# Editing a minibinder against BrxF

The target was BrxF, a P-loop-containing protein of the BREX-3 system from Bacillaceae. Its site ran from loop residues Phe31 and Arg33, across a polar patch of Asn48, Asn50 and His89, to a helical surface bearing Tyr51, Ser54, Lys55, Lys58 and Ile92.

Target sequence: MEDTLLYKIESELKSIHMRRHQLLFVVSESFNRDISFIAKQIGIPNINLNYELSKVLKNIPAKKRHRNVSNSLKQIVREKNSTILVIDHIEILYDPQLQQDPVALLEDISRNYTLIVSWSGKTNGENLVYADQDHVEYYKRDKTDGVILSQ

Starting binder, 69 residues: SPEEIAADLLERFEAVMSSDLPPQEKLAKAEEVWDEAERVQEAIESPAIDLAVFKINNRVAKYILKISQ

The two are predicted to dock like this:
């Protein structure tokens, strides 16, 4: 399975720079494990977004955090010194207090960086869903310009 | 078994989070459990361990924001 996923990712990466949004979502039941392993295999920097973004945002008063998410994420990405990155553990972006549209945020960054993103939720092949409708962190995006790889 | 390892990690994590430790000490110990959970995940392919790491990582991030101003 890992070899098959790696092959699919490498295949998509061959043409991703030609896209307006250089964005690849990997939807896997492994809860980020496969993509973190693949990042190590191909030598791409890995961002644990829950951890890295929380460390930056903790220094910002809670009321002002929502205004600083985009710039904070862009700084984290820039500091990796690579034009291609793996991002896993993105669940902090669903926090209602941050007031973010996670897919829209990643699409914006992917104009300048190739992003391989682990999506721990679900997809029907076109949409991206996290959590159940009753959950305070429920998120659904009906369509994305990003490429979706699912198992 | 991987399921028992995952349960142990979550139990140890919950023991830290439910303790009376000062917030900064609690965070440090929680990060130690998280670091161990990631090492175990790297060594053992298991959906149960993957889920444990996912839960612990989310809880640590939320706690970091909770204990800050």
């Amino acid at each position: 399975m890992e070899d098959t996923l790696l092959y699919k990712i490498e295949s998509e990466l061959k043409s991703i720079h030609m896209r307006r949004h250089q964005l690849l979502f990997v939807v896997s039941e492994s809860f980020n494990r496969d993509i973190s392993f693949i990042a190590k295999q191909i030598g791409i920097p890995n961002i644990n977004l829950n951890y890295e973004l929380s460390k930056v945002l903790k220094n910002i008063p809670a009321k002002k955090r929502h205004r600083n998410v985009s710039n904070s994420l862009k700084q984290i990405v820039r500091e990796k010194n690579s034009t291609i990155l793996v991002i896993d553990h993105i669940e902090i972006l669903y926090d209602p207090q941050l007031q973010q549209d996670p897919v829209a945020l990643l699409e914006d960054i992917s104009r300048n960086y190739t992003l391989i993103v682990s999506w721990s939720g679900k997809t029907n092949g076109e949409n991206l869903v996290y959590a159940d409708q009753d959950h305070v962190e429920y998120y659904k995006r009906d369509k994305t310009d990003g490429v979706i790889l699912s198992q | 078994s991987p399921e028992e390892i995952a349960a142990d990690l979550l139990e140890r994590f919950e023991a830290v989070m439910s303790s009376d430790l000062p917030p900064q000490e609690k965070l440090a110990k929680a990060e130690e459990v998280w670091d161990e959970a990631e090492r175990v995940q790297e060594a053992i392919e298991s959906p149960a361990i993957d889920l444990a790491v996912f839960k612990i990582n989310n809880r640590v991030a939320k706690y970091i924001l909770k204990i800050s101003q």

Every structure and binding outcome here was computed, and none was measured in an assay. We compared each mutant with the best binder so far, the reference, and all edits were to the binder.

## 1. Asn58Ser, Leu65Ile, Ser68Gln

We began in helix 3, where Asn58 hydrogen-bonded to target Asn50, Leu65 rested against target Ser54, Leu57, Lys58 and Ile92, and Ser68 met target Lys58. With these edits applied, predicted binding went down sharply. Ser58 lost the hydrogen bond, probably for lack of reach, and Ile65 left target Leu57 and Lys58, though its backbone bonded to target Arg65.

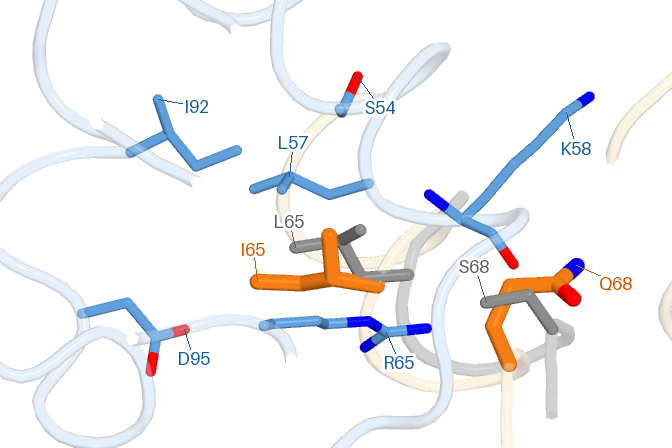
Leu65Ile and Ser68Gln near target Ser54, Lys58 and Ile92, with old side chains gray, new ones orange and target residues blue. Only one of the repeated predictions is pictured each time, with dashes for its possible hydrogen bonds; the text counts only contacts that most of the models share.

## 2. Val53Thr, Asn57Gln

Also in helix 3, Val53 grazed target His89, while Asn57 hydrogen-bonded to target Asn48, Asn50 and His89. When the edits were introduced, modelled binding was greatly weakened. Thr53 made no lasting contact, and Gln57 kept only the histidine, suggesting that the longer amide overshot the asparagines.

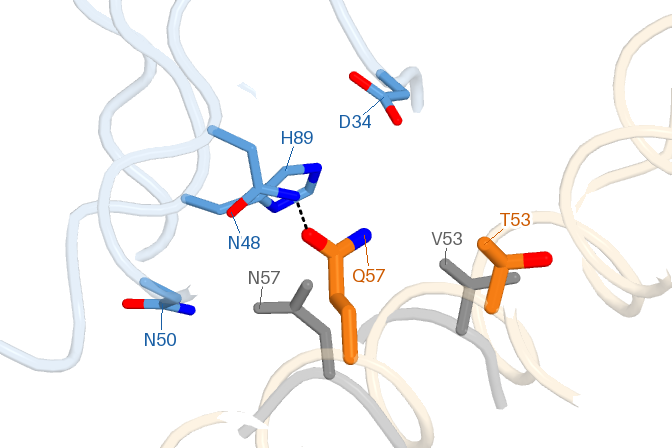
Asn57Gln and Val53Thr near target Asn48, Asn50 and His89.

## 3. Val53Leu, Phe54Leu

Beside the lightly engaged Val53, Phe54 lay against target Phe31, Glu91 and Ser120. Both became leucine, and the predicted outcome was a steep decline. The binder could not be placed reliably, perhaps because leucine lacked the ring's broad face.

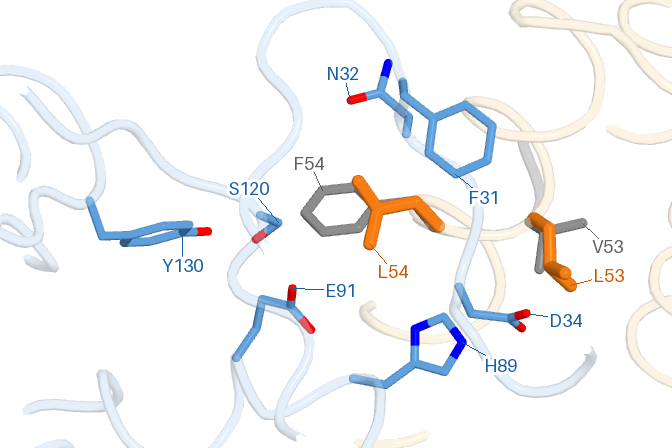
Phe54Leu and Val53Leu near target Phe31, His89, Glu91 and Ser120.

## 4. Glu38Ile, Gln69Asn

Glu38, in helix 2, brushed target Asn48, and the terminal Gln69 skimmed target Ile60, Pro61, Ala62 and Arg65. With these edits present, computed binding appeared diminished. Ile38 found no partner, Asn69 stayed peripheral, and binder Gln41 stopped packing on target Arg33. Such small shifts offered no clear explanation.

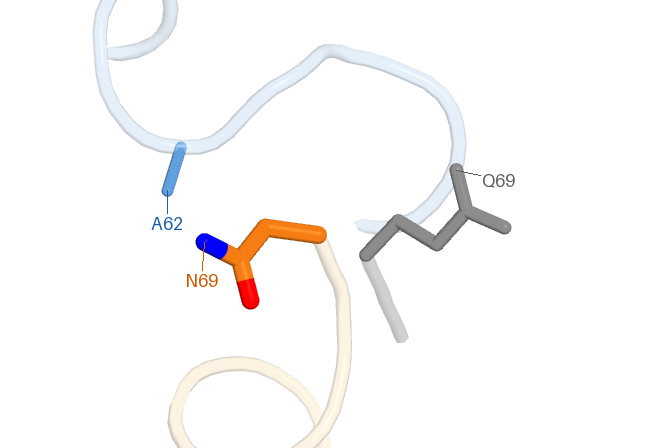
Gln69Asn near target Ala62.

## 5. Ala61Met, Gln69Asn

The same terminal edit now came with one at Ala61, which touched target Asn50 from helix 3. The substitutions enhanced predicted affinity, and this mutant became the reference. Met61 reached target Ile92 as well, while Asn69 remained marginal. Extra hydrophobic packing was a plausible reason, though neither edit was tried alone.

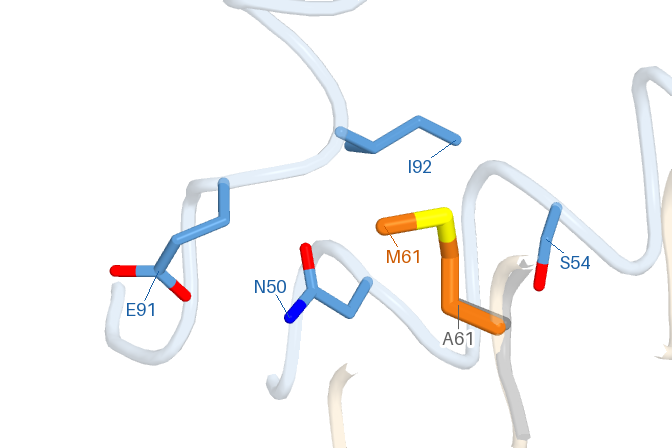
Ala61Met near target Asn50 and Ile92.

## 6. Glu31Asn, Trp34Phe, Gln41Met

In helix 2, Glu31 bonded to target Tyr51 and Lys55, Trp34 leaned on target Asn48 and Tyr51, and Gln41 met target Arg33. The prediction for binding was down. Met41 held its contact, but Asn31 and Phe34 scarcely reached the target. A shorter, neutral residue at 31 could not keep the salt bridge, which may have mattered.

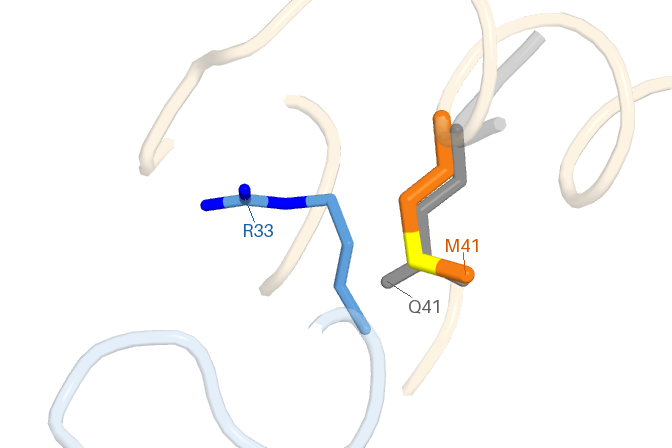
Gln41Met beside target Arg33.

## 7. Glu45Pro, Ile64Gln

Loop residue Glu45 formed a salt bridge with target Arg33, and Ile64, in helix 3, nestled among target Tyr51, Ser54, Lys55 and Lys58. With the edits applied, predicted binding went down. Pro45 lost contact, Gln64 bonded to target Ser54 but left Tyr51, and binder Glu31 lost its polar bonds. A hydrogen bond may have been a poor trade for nonpolar packing.

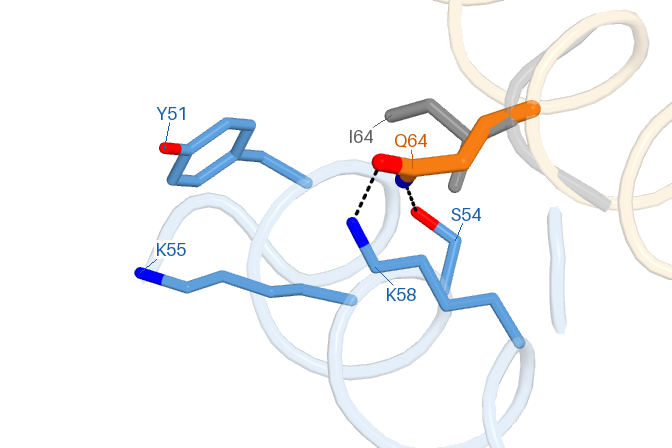
Ile64Gln among target Tyr51, Ser54, Lys55 and Lys58.

## 8. Gln41Arg, Ile64Ala

Here we changed Ile64 in that same niche, along with Gln41, the neighbor of target Arg33. Once the edits were in, modelled binding was severely weakened. No dependable pose emerged. Alanine may have left a gap, and the new arginine may have repelled the target's.

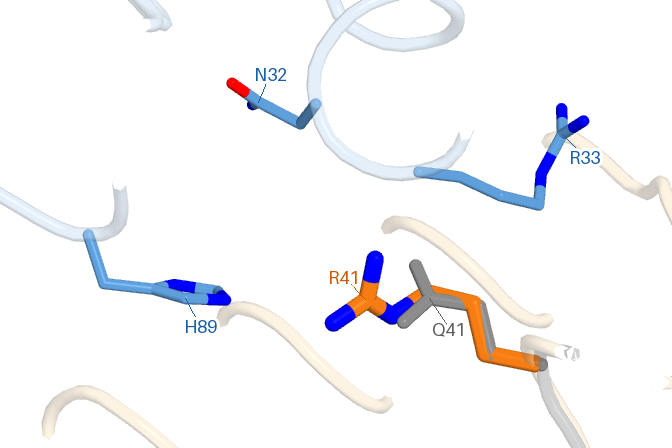
Gln41Arg, laid onto the earlier design's pose, near target Arg33.

## 9. Ser46Glu, Leu65Val

Ser46, in a loop, had no regular partner, whereas Leu65 touched target Ser54, Leu57 and Ile92. The predicted outcome of changing both was a large decline. The binder's placement became uncertain. Like isoleucine earlier, valine branches near the backbone, which may have suited this helical position poorly.

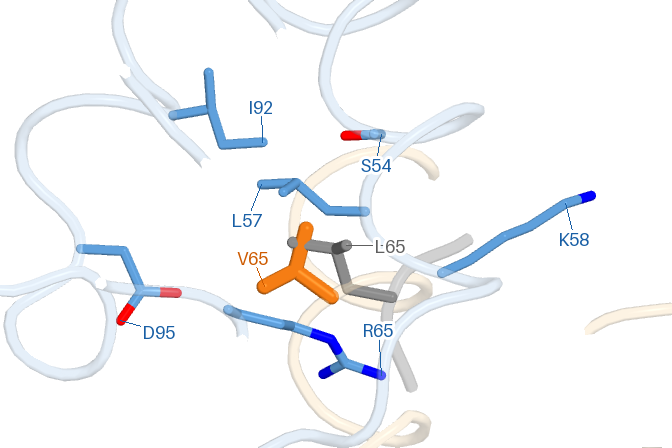
Leu65Val near target Ser54, Leu57 and Ile92.

## 10. Asn58Asp, Ile64Asn

Asn58 bonded to target Asn50 and lay against target Glu91, while Ile64 sat by target Tyr51. In the presence of these edits, computed binding appeared reduced. Asp58 lost the bond, possibly repelled by the glutamate. Asn64 held only target Lys58, and binder Glu31 again lost its polar bonds, hinting that isoleucine had supported them.

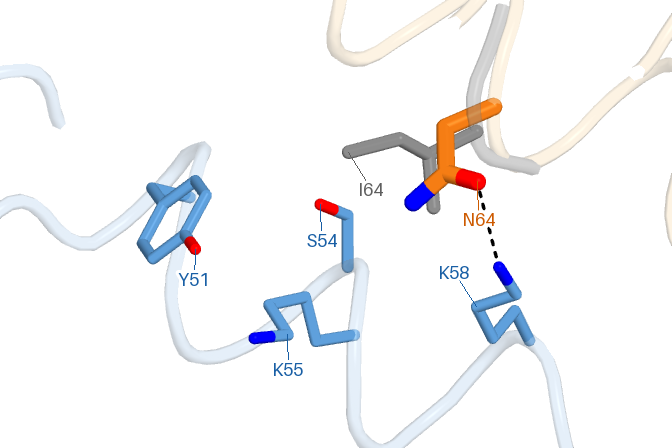
Ile64Asn near target Tyr51, Lys55 and Lys58.

## 11. Phe54Ser, Asn57Gln

In the reference, Phe54 covered target Glu91 and Ser120, and Asn57 bonded to target Asn48 and Asn50. The substitutions greatly reduced predicted affinity. There was no trustworthy pose to inspect, but losing the ring and lengthening the amide had each accompanied a large drop before.

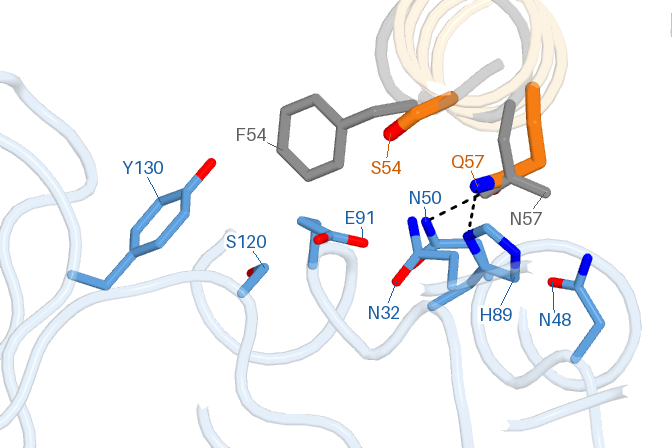
Asn57Gln and Phe54Ser near target Asn48, Asn50, Glu91 and Ser120.

## 12. Gln24Glu, Glu45Lys, Leu51Lys

Gln24, in helix 2, and Leu51, in helix 3, had no persistent contacts in the reference, while Glu45 paired with target Arg33. The prediction for binding was up, and we carried all three edits forward. Glu24 stayed out of contact, and Lys51 packed against target Phe31, possibly helping. Lys45 put like charges together at target Arg33, so the contacts did not fully explain the gain.

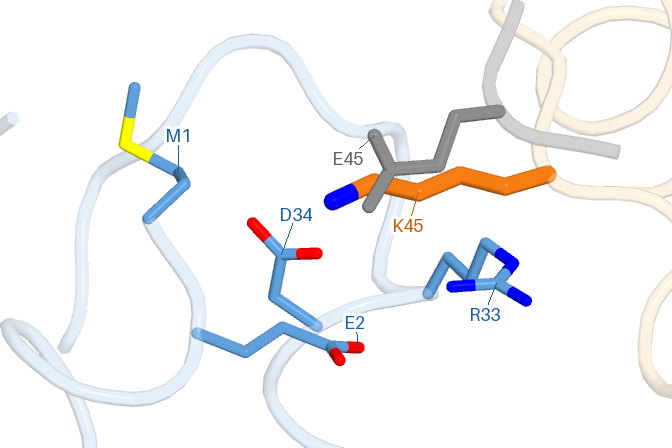
Glu45Lys near target Arg33 and Asp34.

## 13. Asn57Tyr, Val60Phe

Asn57 bonded to target Asn48, Asn50 and His89, while Val60, a helical turn away, had no stable contact. With both made aromatic, predicted binding went down heavily. The pose was unreliable, and we could only infer that the rings crowded the polar patch.

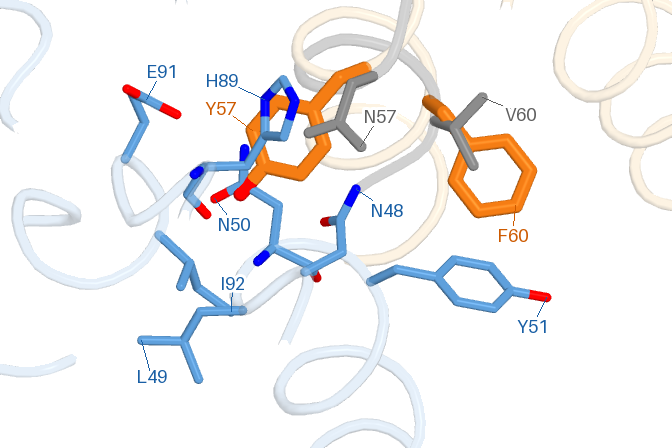
Asn57Tyr and Val60Phe, laid onto the earlier design's pose, near target Asn48, Asn50, Tyr51 and His89.

## 14. Trp34Leu, Gln41Leu

Trp34 rested on target Asn48 and Tyr51, and Gln41 made a backbone hydrogen bond with target Arg33. When the leucines were introduced, modelled binding was improved, giving a new reference. Leu34 only grazed the target and Leu41 lost contact. However, binder Glu38 now bonded to target Asn48, and binder Asp50 to the backbone of target Arg33, so the helices may have settled more favorably.

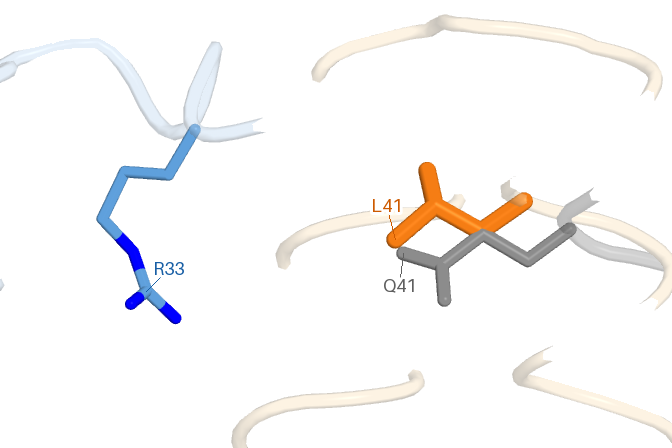
Gln41Leu near target Arg33.

## 15. Met61Tyr, Ser68Asp

Met61 touched target Asn50 and Ile92, and Ser68 met target Lys58. The predicted outcome of these edits was essentially no change, so the reference stayed. Tyr61 kept its predecessor's contacts and added target Glu91, while Asp68 traded target Lys58 for a salt bridge with target Arg65. Gains and losses may have cancelled.

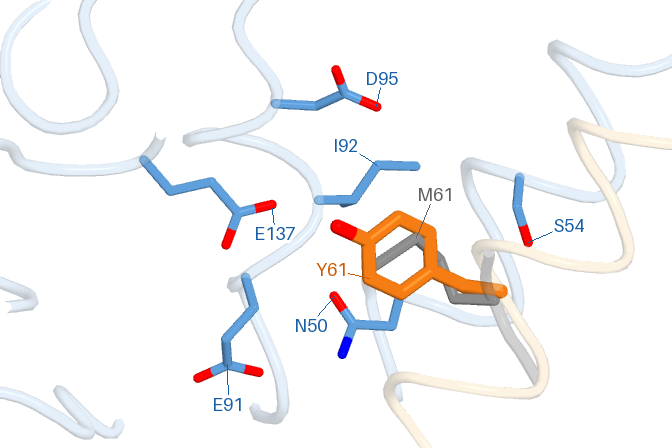
Met61Tyr near target Asn50, Glu91 and Ile92.

## 16. Glu31Asp, Asn57Glu

Glu31 held target Tyr51 and Lys55, and Asn57 bonded to target Asn48 and Asn50. With the edits present, computed binding appeared much diminished. No convincing pose remained. Aspartate may have fallen short, while glutamate was longer than asparagine and could not donate its hydrogen bonds.

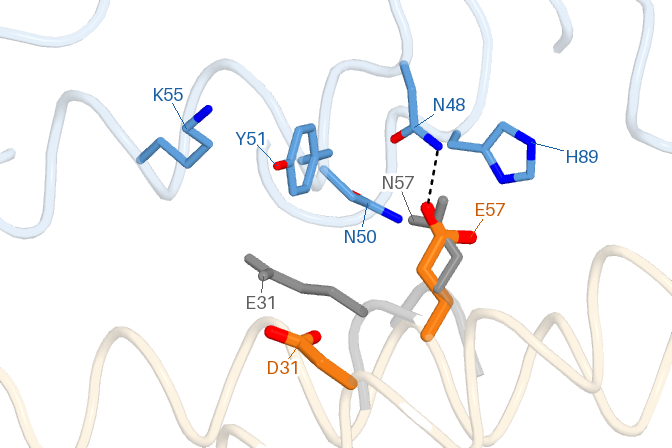
Asn57Glu and Glu31Asp near target Asn48, Asn50, Tyr51 and Lys55.

## What the predictions favored

The best design was mutant 14, carrying Gln24Glu, Trp34Leu, Gln41Leu, Glu45Lys, Leu51Lys, Ala61Met and Gln69Asn. It was predicted to bind far better than the start, with a confidently modelled interface.

Final binder: SPEEIAADLLERFEAVMSSDLPPEEKLAKAEEVLDEAERVLEAIKSPAIDKAVFKINNRVMKYILKISN

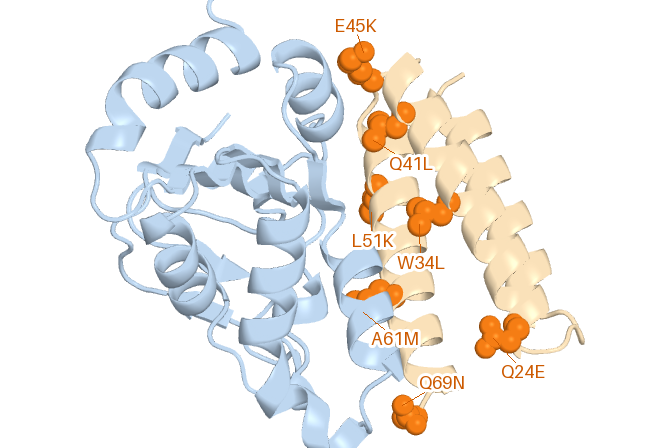
The final complex, target pale blue and binder pale orange, with side chains that differ from the start as orange spheres.

Because edits came in groups, these preferences remained inferences. Binder helix 3 carried most of the interface. The predictions favored an aromatic ring at 54 against target Glu91 and Ser120, and short, neutral amides at 57 and 58 for the patch around target Asn50. They favored nonpolar bulk further along: methionine at 61 and leucine at 65 against target Ile92, and isoleucine at 64 against target Tyr51.

Around that core, binder Glu31, Glu42, Lys45, Asp50 and Lys62 paired with target Lys55, Lys40, Asp34, Arg33 and Glu137, respectively. Binder positions 34 and 41 accepted leucine, and 61 tolerated tyrosine. The predictions argued against larger residues at 57, replacing the ring at 54 or the amide at 58, shortening Glu31, small or polar residues at 64, and branching near the backbone at 65.